Side-chain edits in a minibinder against a bacterial nucleotidyl transferase domain protein

The target is a bacterial polymerase nucleotidyl transferase domain-containing protein.

Target sequence: MKRDEVLAIVAKHQGELQAMGVKSLALFGSVARDEAKPDSDVDFLVEFDDRPIGLFDVSRVRLYLEDVLGCSVDMGSPDSLKPYLRDRVLKEAICAF

Starting binder sequence: MSERERLIRLFDTALKYFEKFEKYRNFKSIYREFYRRYNPEDYFENEEEAERFFRERFERYLRRRQ

This is the structural model for those sequences.
């Protein structure tokens, strides 16, 4: 899937994602670089708002993204990245919202 | 897609993330939250059958990761 296609779809669904607790969503990895292969995951950095977020809230968001994009999604948070990887990933990341 | 299938997909997706949460260390802790939020027994013959079904999926997931 092309980078701009992913960004457009995610932006179109921003309201529903925010209703599920997503504060911000950024694309990174091979799709962000327009280097994705057909079997590539779409990689997102996700930040949730201050409400309590549990296992099934994260799972709901991943499943929703997979359904609207029609491909596999991988999600991480900036806080879950090792410090040296965090700088690299944040530098290439493209905010969808 | 049926509601049962939707719940199965949700549970399977959660198996990919549970280790990131200290609260969810075993099937019982995961299923308690799933049960409370989604009432999976409504889509099976009874509560015992629903729990057995999802326990088998959890155990299969763990075996595959070995």
């Amino acid at each position: 899937m092309k980078r701009d296609e992913v960004l457009a779809i995610v932006a179109k669904h921003q309201g529903e994602l925010q209703a599920m607790g997503v504060k911000s969503l950024a694309l990174f990895g091979s799709v962000a670089r327009d280097e994705a292969k057909p079997d590539s995951d779409v990689d997102f950095l996700v930040e949730f708002d201050d409400r309590p977020i549990g296992l099934f809230d994260v799972s709901r968001v991943r499943l929703y993204l997979e359904d609207v994009l029609g491909c596999s999604v991988d999600m991480g948070s900036p806080d879950s990245l090792k410090p040296y990887l965090r700088d690299r990933v944040l530098k290439e990341a493209i905010c969808a919202f | 897609m049926s509601e049962r299938e939707r719940l199965i997909r949700l549970f399977d997706t959660a198996l990919k993330y549970f280790e990131k949460f200290e609260k969810y260390r075993n099937f019982k802790s995961i299923y308690r939250e799933f049960y409370r939020r989604y009432n999976p027994e409504d889509y099976f013959e009874n509560e015992e059958e629903a729990e057995r079904f999802f326990r088998e999926r959890f155990e299969r997931y763990l075996r595959r990761r070995q």

All structures and binding outcomes here are predictions drawn from computer models of the binder with its target, and none is a measurement.

The first mutant is Phe11Ile, in the binder's first helix, and its predicted affinity falls relative to the starting sequence. Both the old ring and the new branched side chain only graze target Phe56. Elsewhere, binder Tyr17 loses contact with target Val58, while binder Lys20 gains a salt bridge to target Asp74 and binder Phe54 reaches target Phe56. These scattered changes suggest that Phe11 helps set how the binder sits. The starting sequence remains the parent sequence, the best so far and the basis for the next edit.

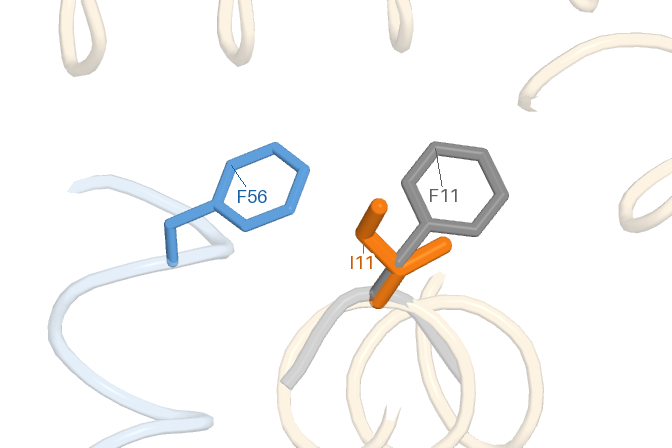
Phe11Ile beside target Phe56, with the old side chain in gray, the new one in orange and the target in blue. These views use one predicted model apiece and draw its polar contacts as dashes; the discussion ignores those that don't recur across predictions.

Phe34Trp, in the second helix, lowers predicted affinity. Binder Phe34 lies against target Phe56, and with tryptophan in its place the model cannot position the binder reliably. The larger indole may not fit among the other binder side chains that surround Phe56. The edit is dropped.

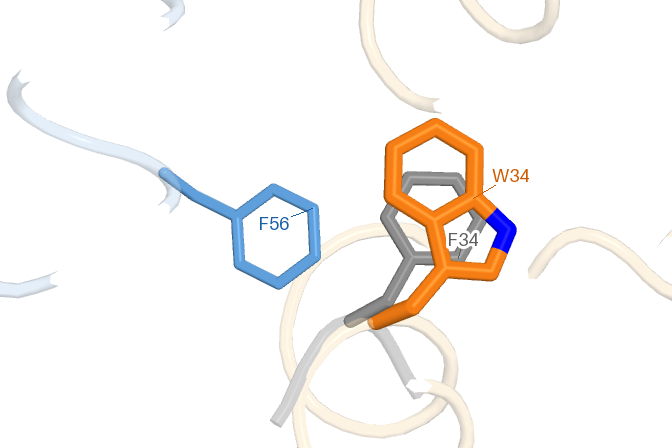
Phe34Trp with target Phe56.

With Arg9Ser+Leu10Tyr, predicted affinity falls sharply. In the parent sequence, these first-helix residues cover a broad stretch of the target: Arg9 rests on Leu63 and forms a salt bridge with Asp67, while Leu10 touches Phe56, Ser59 and Arg60. The mutant has no dependable binding arrangement. Serine cannot supply the charge pair, and tyrosine may crowd the leucine's space, but their effects cannot be separated. Neither is kept.

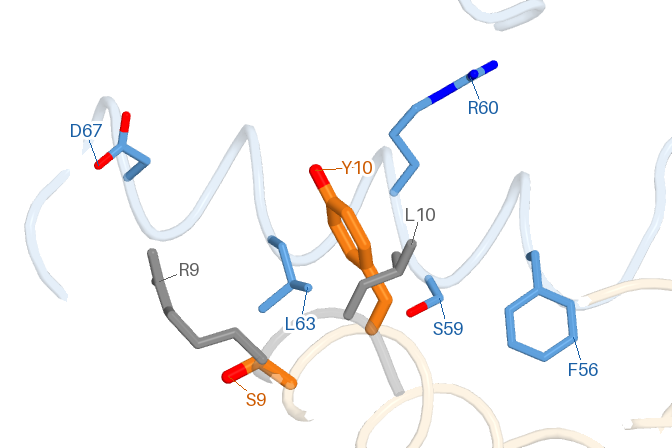
Arg9Ser+Leu10Tyr with target Phe56, Ser59, Arg60, Leu63 and Asp67.

Arg25Lys leaves predicted affinity essentially unchanged. This position lies in the loop after the binder's first helix, and neither residue makes a lasting contact with the target. Exchanging one long, positive side chain for another here would be expected to matter little. The parent sequence keeps Arg25.

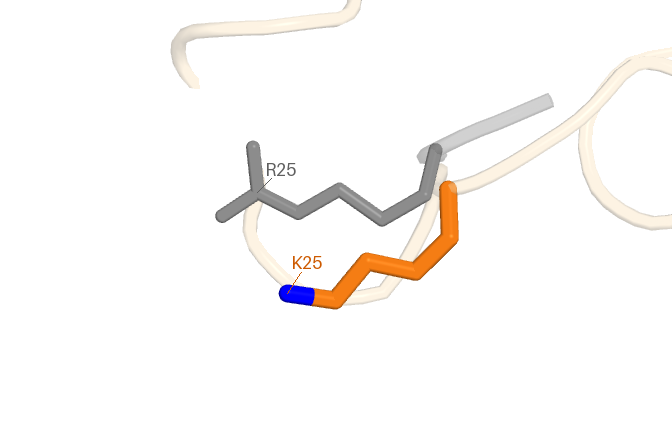
Arg25Lys, with no target residue near enough to draw.

Predicted affinity falls with Tyr17Trp. On the first helix, binder Tyr17 lies against target Val58 and Arg62 and also hydrogen bonds to Arg62. The mutant's placement on the target is uncertain. Tryptophan is still aromatic, but it is wider and lacks the hydroxyl, so either shape or hydrogen bonding could account for the loss. Tyr17 stays.

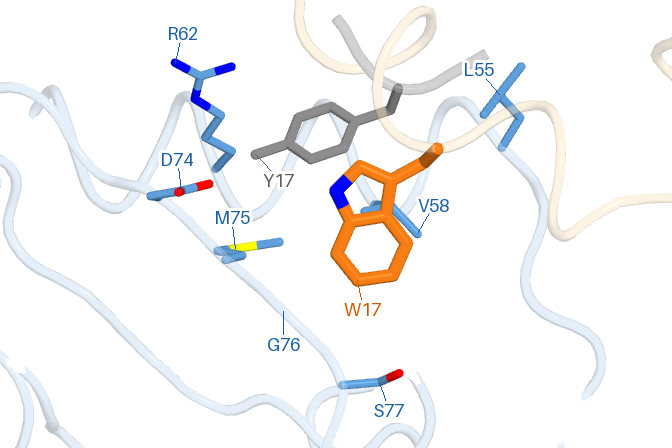
Tyr17Trp with nearby target residues, including Leu55, Val58 and Arg62.

The next mutant, Phe21Ser, shows a large fall in predicted affinity. Binder Phe21, in the loop just beyond the first helix, covers target Gly54, Leu55 and Val58. With serine, no convincing complex emerges. A small polar side chain probably leaves this nonpolar patch uncovered, and the edit is discarded.

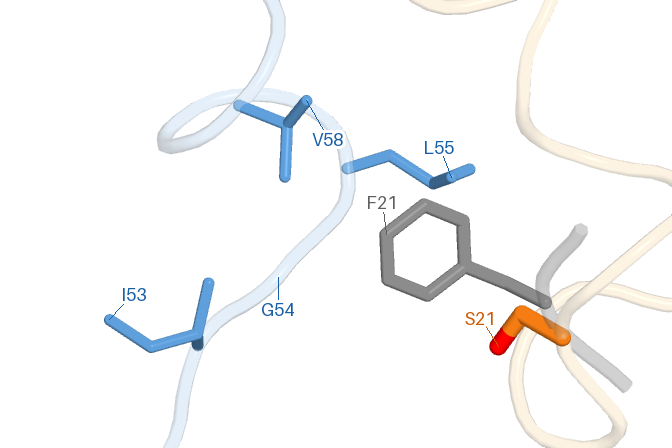
Phe21Ser with target Ile53, Gly54, Leu55 and Val58.

Thr13Asn+Phe21Ser also lowers predicted affinity. In the parent sequence, first-helix Thr13 touches target Ser59 and Arg62, and the mutant again has no reliable placement. Losing the Phe21 ring is a sufficient explanation. The fall is smaller than with Phe21Ser alone, which hints that asparagine offsets some of it, although such uncertain models cannot show how. Both edits are set aside.

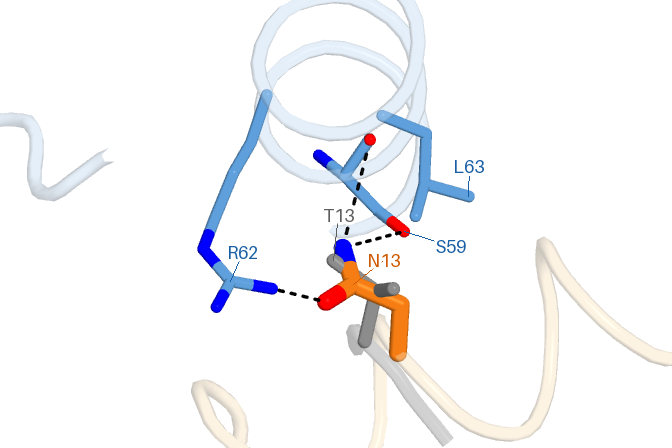
The Thr13Asn edit with target Ser59, Arg62 and Leu63.

For Thr13Asp+Glu19Asp, both in the first helix, predicted affinity rises. Where threonine simply rests against target Ser59 and Arg62, Asp13 hydrogen bonds to Ser59, forms a salt bridge with Arg62, and lies against Ser59 and Leu63. A short carboxylate suits a site that offers a hydroxyl beside a positive charge. Binder position 19 has no persistent target contact with either residue. Meanwhile, binder Phe11 settles onto target Phe56, and binder Tyr17 loses target Val58. Asp13 is the likelier source of the gain, though neither edit is tested alone. This mutant becomes the parent sequence.

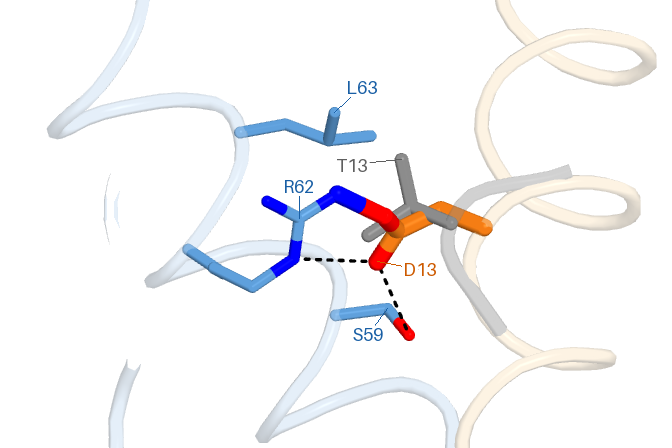
The Thr13Asp edit with target Ser59, Arg62 and Leu63.

Phe21Leu+Phe34Tyr brings a steep fall in predicted affinity. In the current parent sequence, binder Phe21 covers target Gly54 and Leu55, whereas Leu21 only brushes Leu55. Binder Tyr34 still meets target Phe56, as the phenylalanine does. The visible loss is at position 21, which agrees with Phe21Ser and suggests that nonpolar character is not enough without the ring's breadth. The added hydroxyl at position 34 could also carry a cost. Neither edit goes forward.

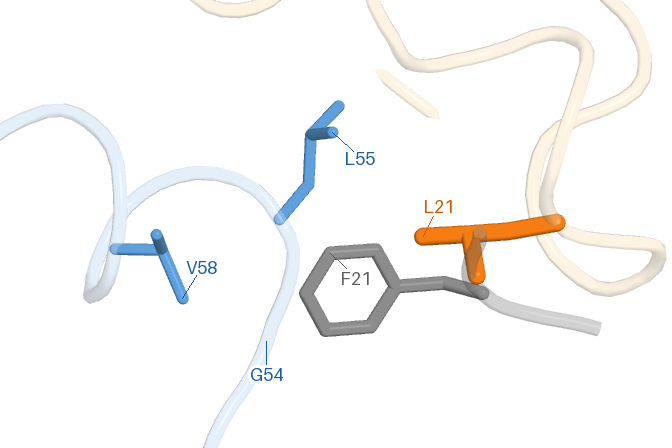
The Phe21Leu edit with target Gly54, Leu55 and Val58.

Predicted affinity falls a long way with Phe34Arg+Tyr38Phe. Both original second-helix residues press against target Phe56, and the mutant cannot be placed with confidence. Arginine puts a charge into a largely nonpolar cluster, which seems more disruptive than removing the hydroxyl of Tyr38, but the pair does not isolate either effect. The parent sequence is retained.

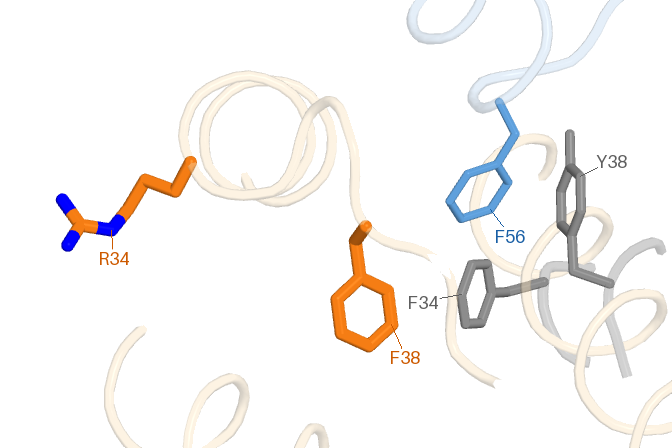
Phe34Arg+Tyr38Phe laid onto the parent sequence's pose, with target Phe56.

Arg36Glu, a charge reversal on the second helix, raises predicted affinity. Neither side chain holds a contact with the target, so no direct interaction explains the result. The differences appear on the first helix: binder Tyr17 gives up its packing against target Arg62 and lies against Leu55, Val58 and Ser59, while binder Phe18 leaves target Leu55. Glutamate may ease repulsion among the binder's own nearby arginines and so adjust its fit, but that is conjecture. Glu36 joins the parent sequence.

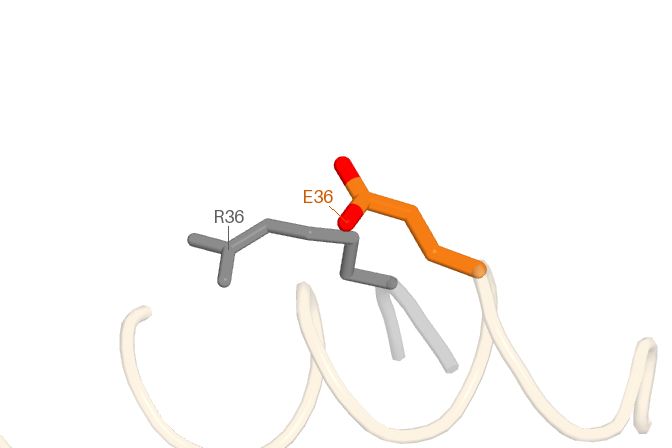
Arg36Glu, with no target residue close enough to show.

With Lys16Arg, on the first helix, predicted affinity rises. Binder Lys16 sits near target Arg62, a pairing of like charges. Arg16 has the same charge but also packs against Arg62. The flat guanidinium groups of arginines can stack despite their repulsion, especially with a carboxylate such as binder Asp13 nearby, and the added contact plausibly explains the gain. The edit is carried forward.

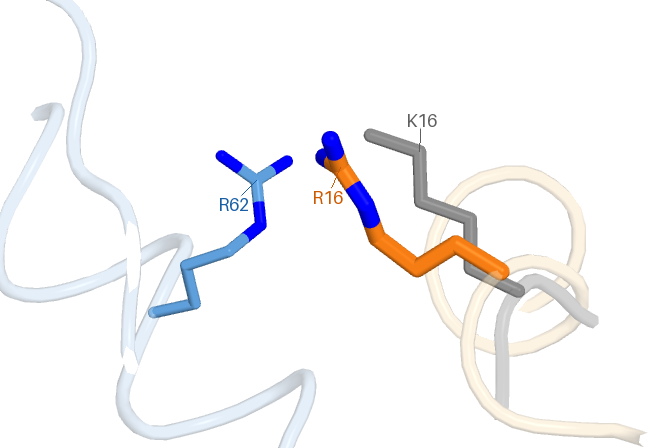
Lys16Arg with target Arg62.

Ala14Asn+Tyr24Leu causes a large fall in predicted affinity. In the parent sequence, first-helix Ala14 fits against target Leu55 and Phe56, and its backbone hydrogen bonds to Ser59. Binder Tyr24, in the loop, touches target Gly54 and Leu55 and hydrogen bonds to the Leu55 backbone. The mutant yields no trustworthy complex. Asparagine may be too large and polar for the alanine's space, and leucine has no hydroxyl to offer, so either edit could be responsible. Both are dropped.

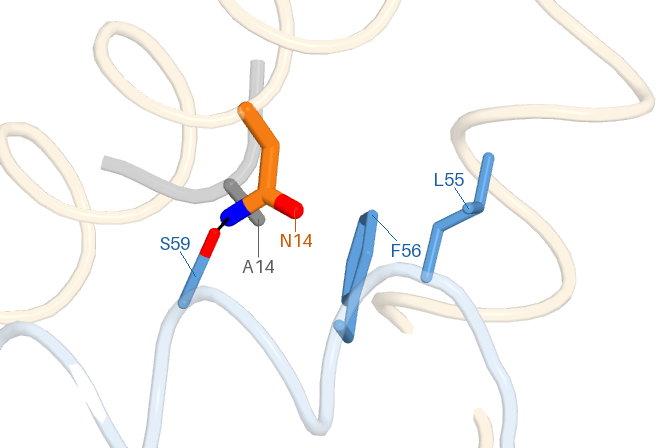
The Ala14Asn edit with target Leu55, Phe56 and Ser59.

Phe11Val sends predicted affinity sharply down. Binder Phe11 now rests on target Phe56, which valine scarcely reaches. Binder Arg16 also loses its packing against target Arg62, Tyr17 shifts from target Leu55 and Val58 to Arg62, and binder Phe54 moves onto target Phe56. The changes at Tyr17 and Phe54 echo Phe11Ile, suggesting that a smaller, beta-branched residue here lets the interface rearrange unfavorably. Phe11 is retained.

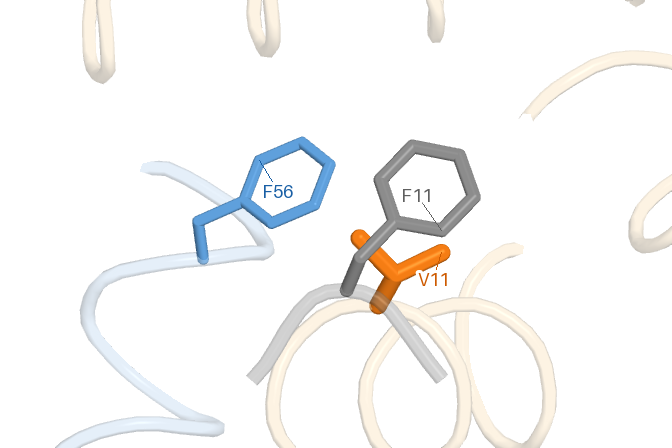
Phe11Val with target Phe56.

Predicted affinity holds about level with Glu56Arg. This binder position is in the third helix and makes no consistent contact with the target before or after the edit. Unlike the charge reversal at position 36, this one brings no apparent benefit, and the parent sequence keeps Glu56.

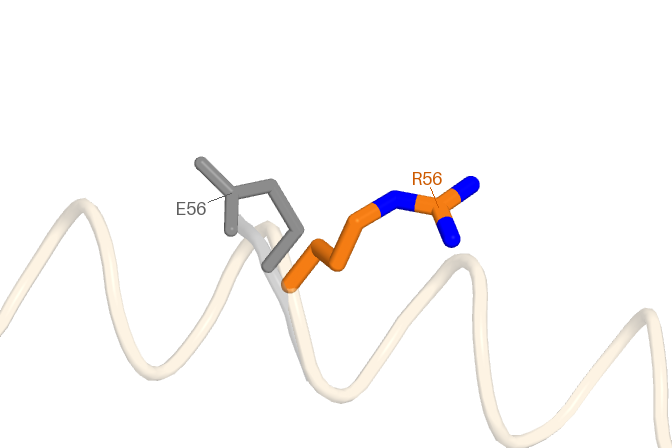
Binder edit Glu56Arg, with no target residue within drawing range.

Tyr38Leu lowers predicted affinity. Binder Tyr38 reaches from the second helix to target Phe56, while leucine makes no stable contact with the target. The shorter side chain presumably leaves part of Phe56 uncovered. The edit is not kept.

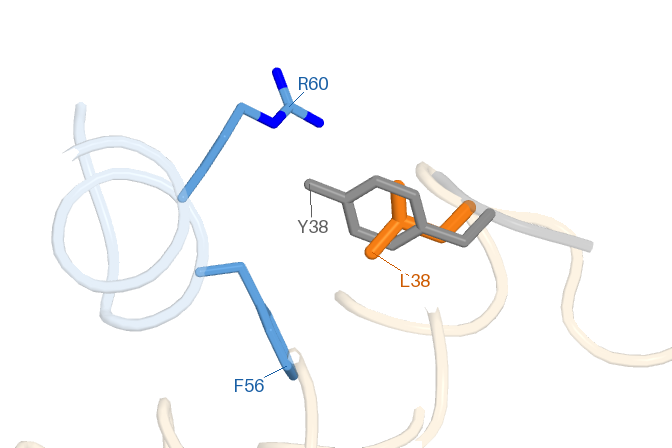
Tyr38Leu with target Phe56 and Arg60.

The best design overall is Thr13Asp+Lys16Arg+Glu19Asp+Arg36Glu. Its predicted affinity is far above that of the starting sequence, and its interface is modeled with confidence.

Final binder sequence: MSERERLIRLFDDALRYFDKFEKYRNFKSIYREFYERYNPEDYFENEEEAERFFRERFERYLRRRQ

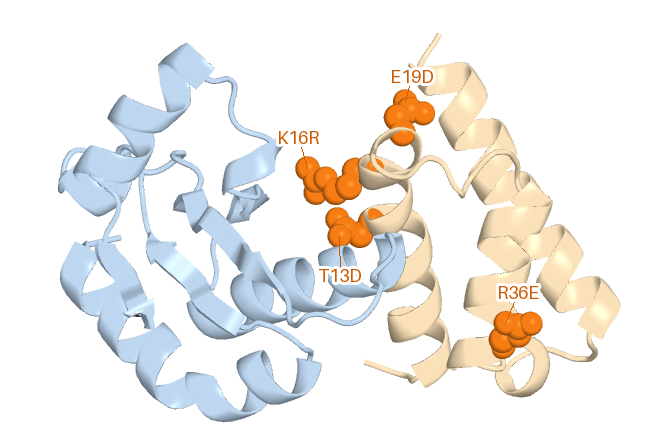
The final complex, with the target in pale blue, the binder in pale orange and the side chains that differ from the start as orange spheres.

For this target, the predictions favor close nonpolar coverage of Leu55, Phe56 and Val58. Target Phe56 is surrounded by binder Leu10, Phe11, Ala14, Ile30, Glu33, Phe34 and Tyr38, while binder Tyr17, Phe21 and Tyr24 cover Leu55 and its neighbors. Phenylalanine is preferred at binder positions 11, 21 and 34, and tyrosine at 17 and 38. Leu10, the small Ala14 and the hydrogen-bonding Tyr24 also appear worth keeping, though each is changed only as part of a pair.

Beside this patch, the models favor polar partners: aspartate at binder position 13 for target Ser59 and Arg62, and arginine at 16 to lie against Arg62. Binder Arg9 and Arg37 supply salt bridges to target Asp67 and Asp57, respectively. Away from the interface, glutamate at binder position 36 is favored for reasons that remain unclear. The changes to avoid, by these predictions, are shrinking the aromatic residues at 11, 21 and 38, enlarging those at 17 and 34 to tryptophan, and probably placing polar or charged side chains within the nonpolar cluster.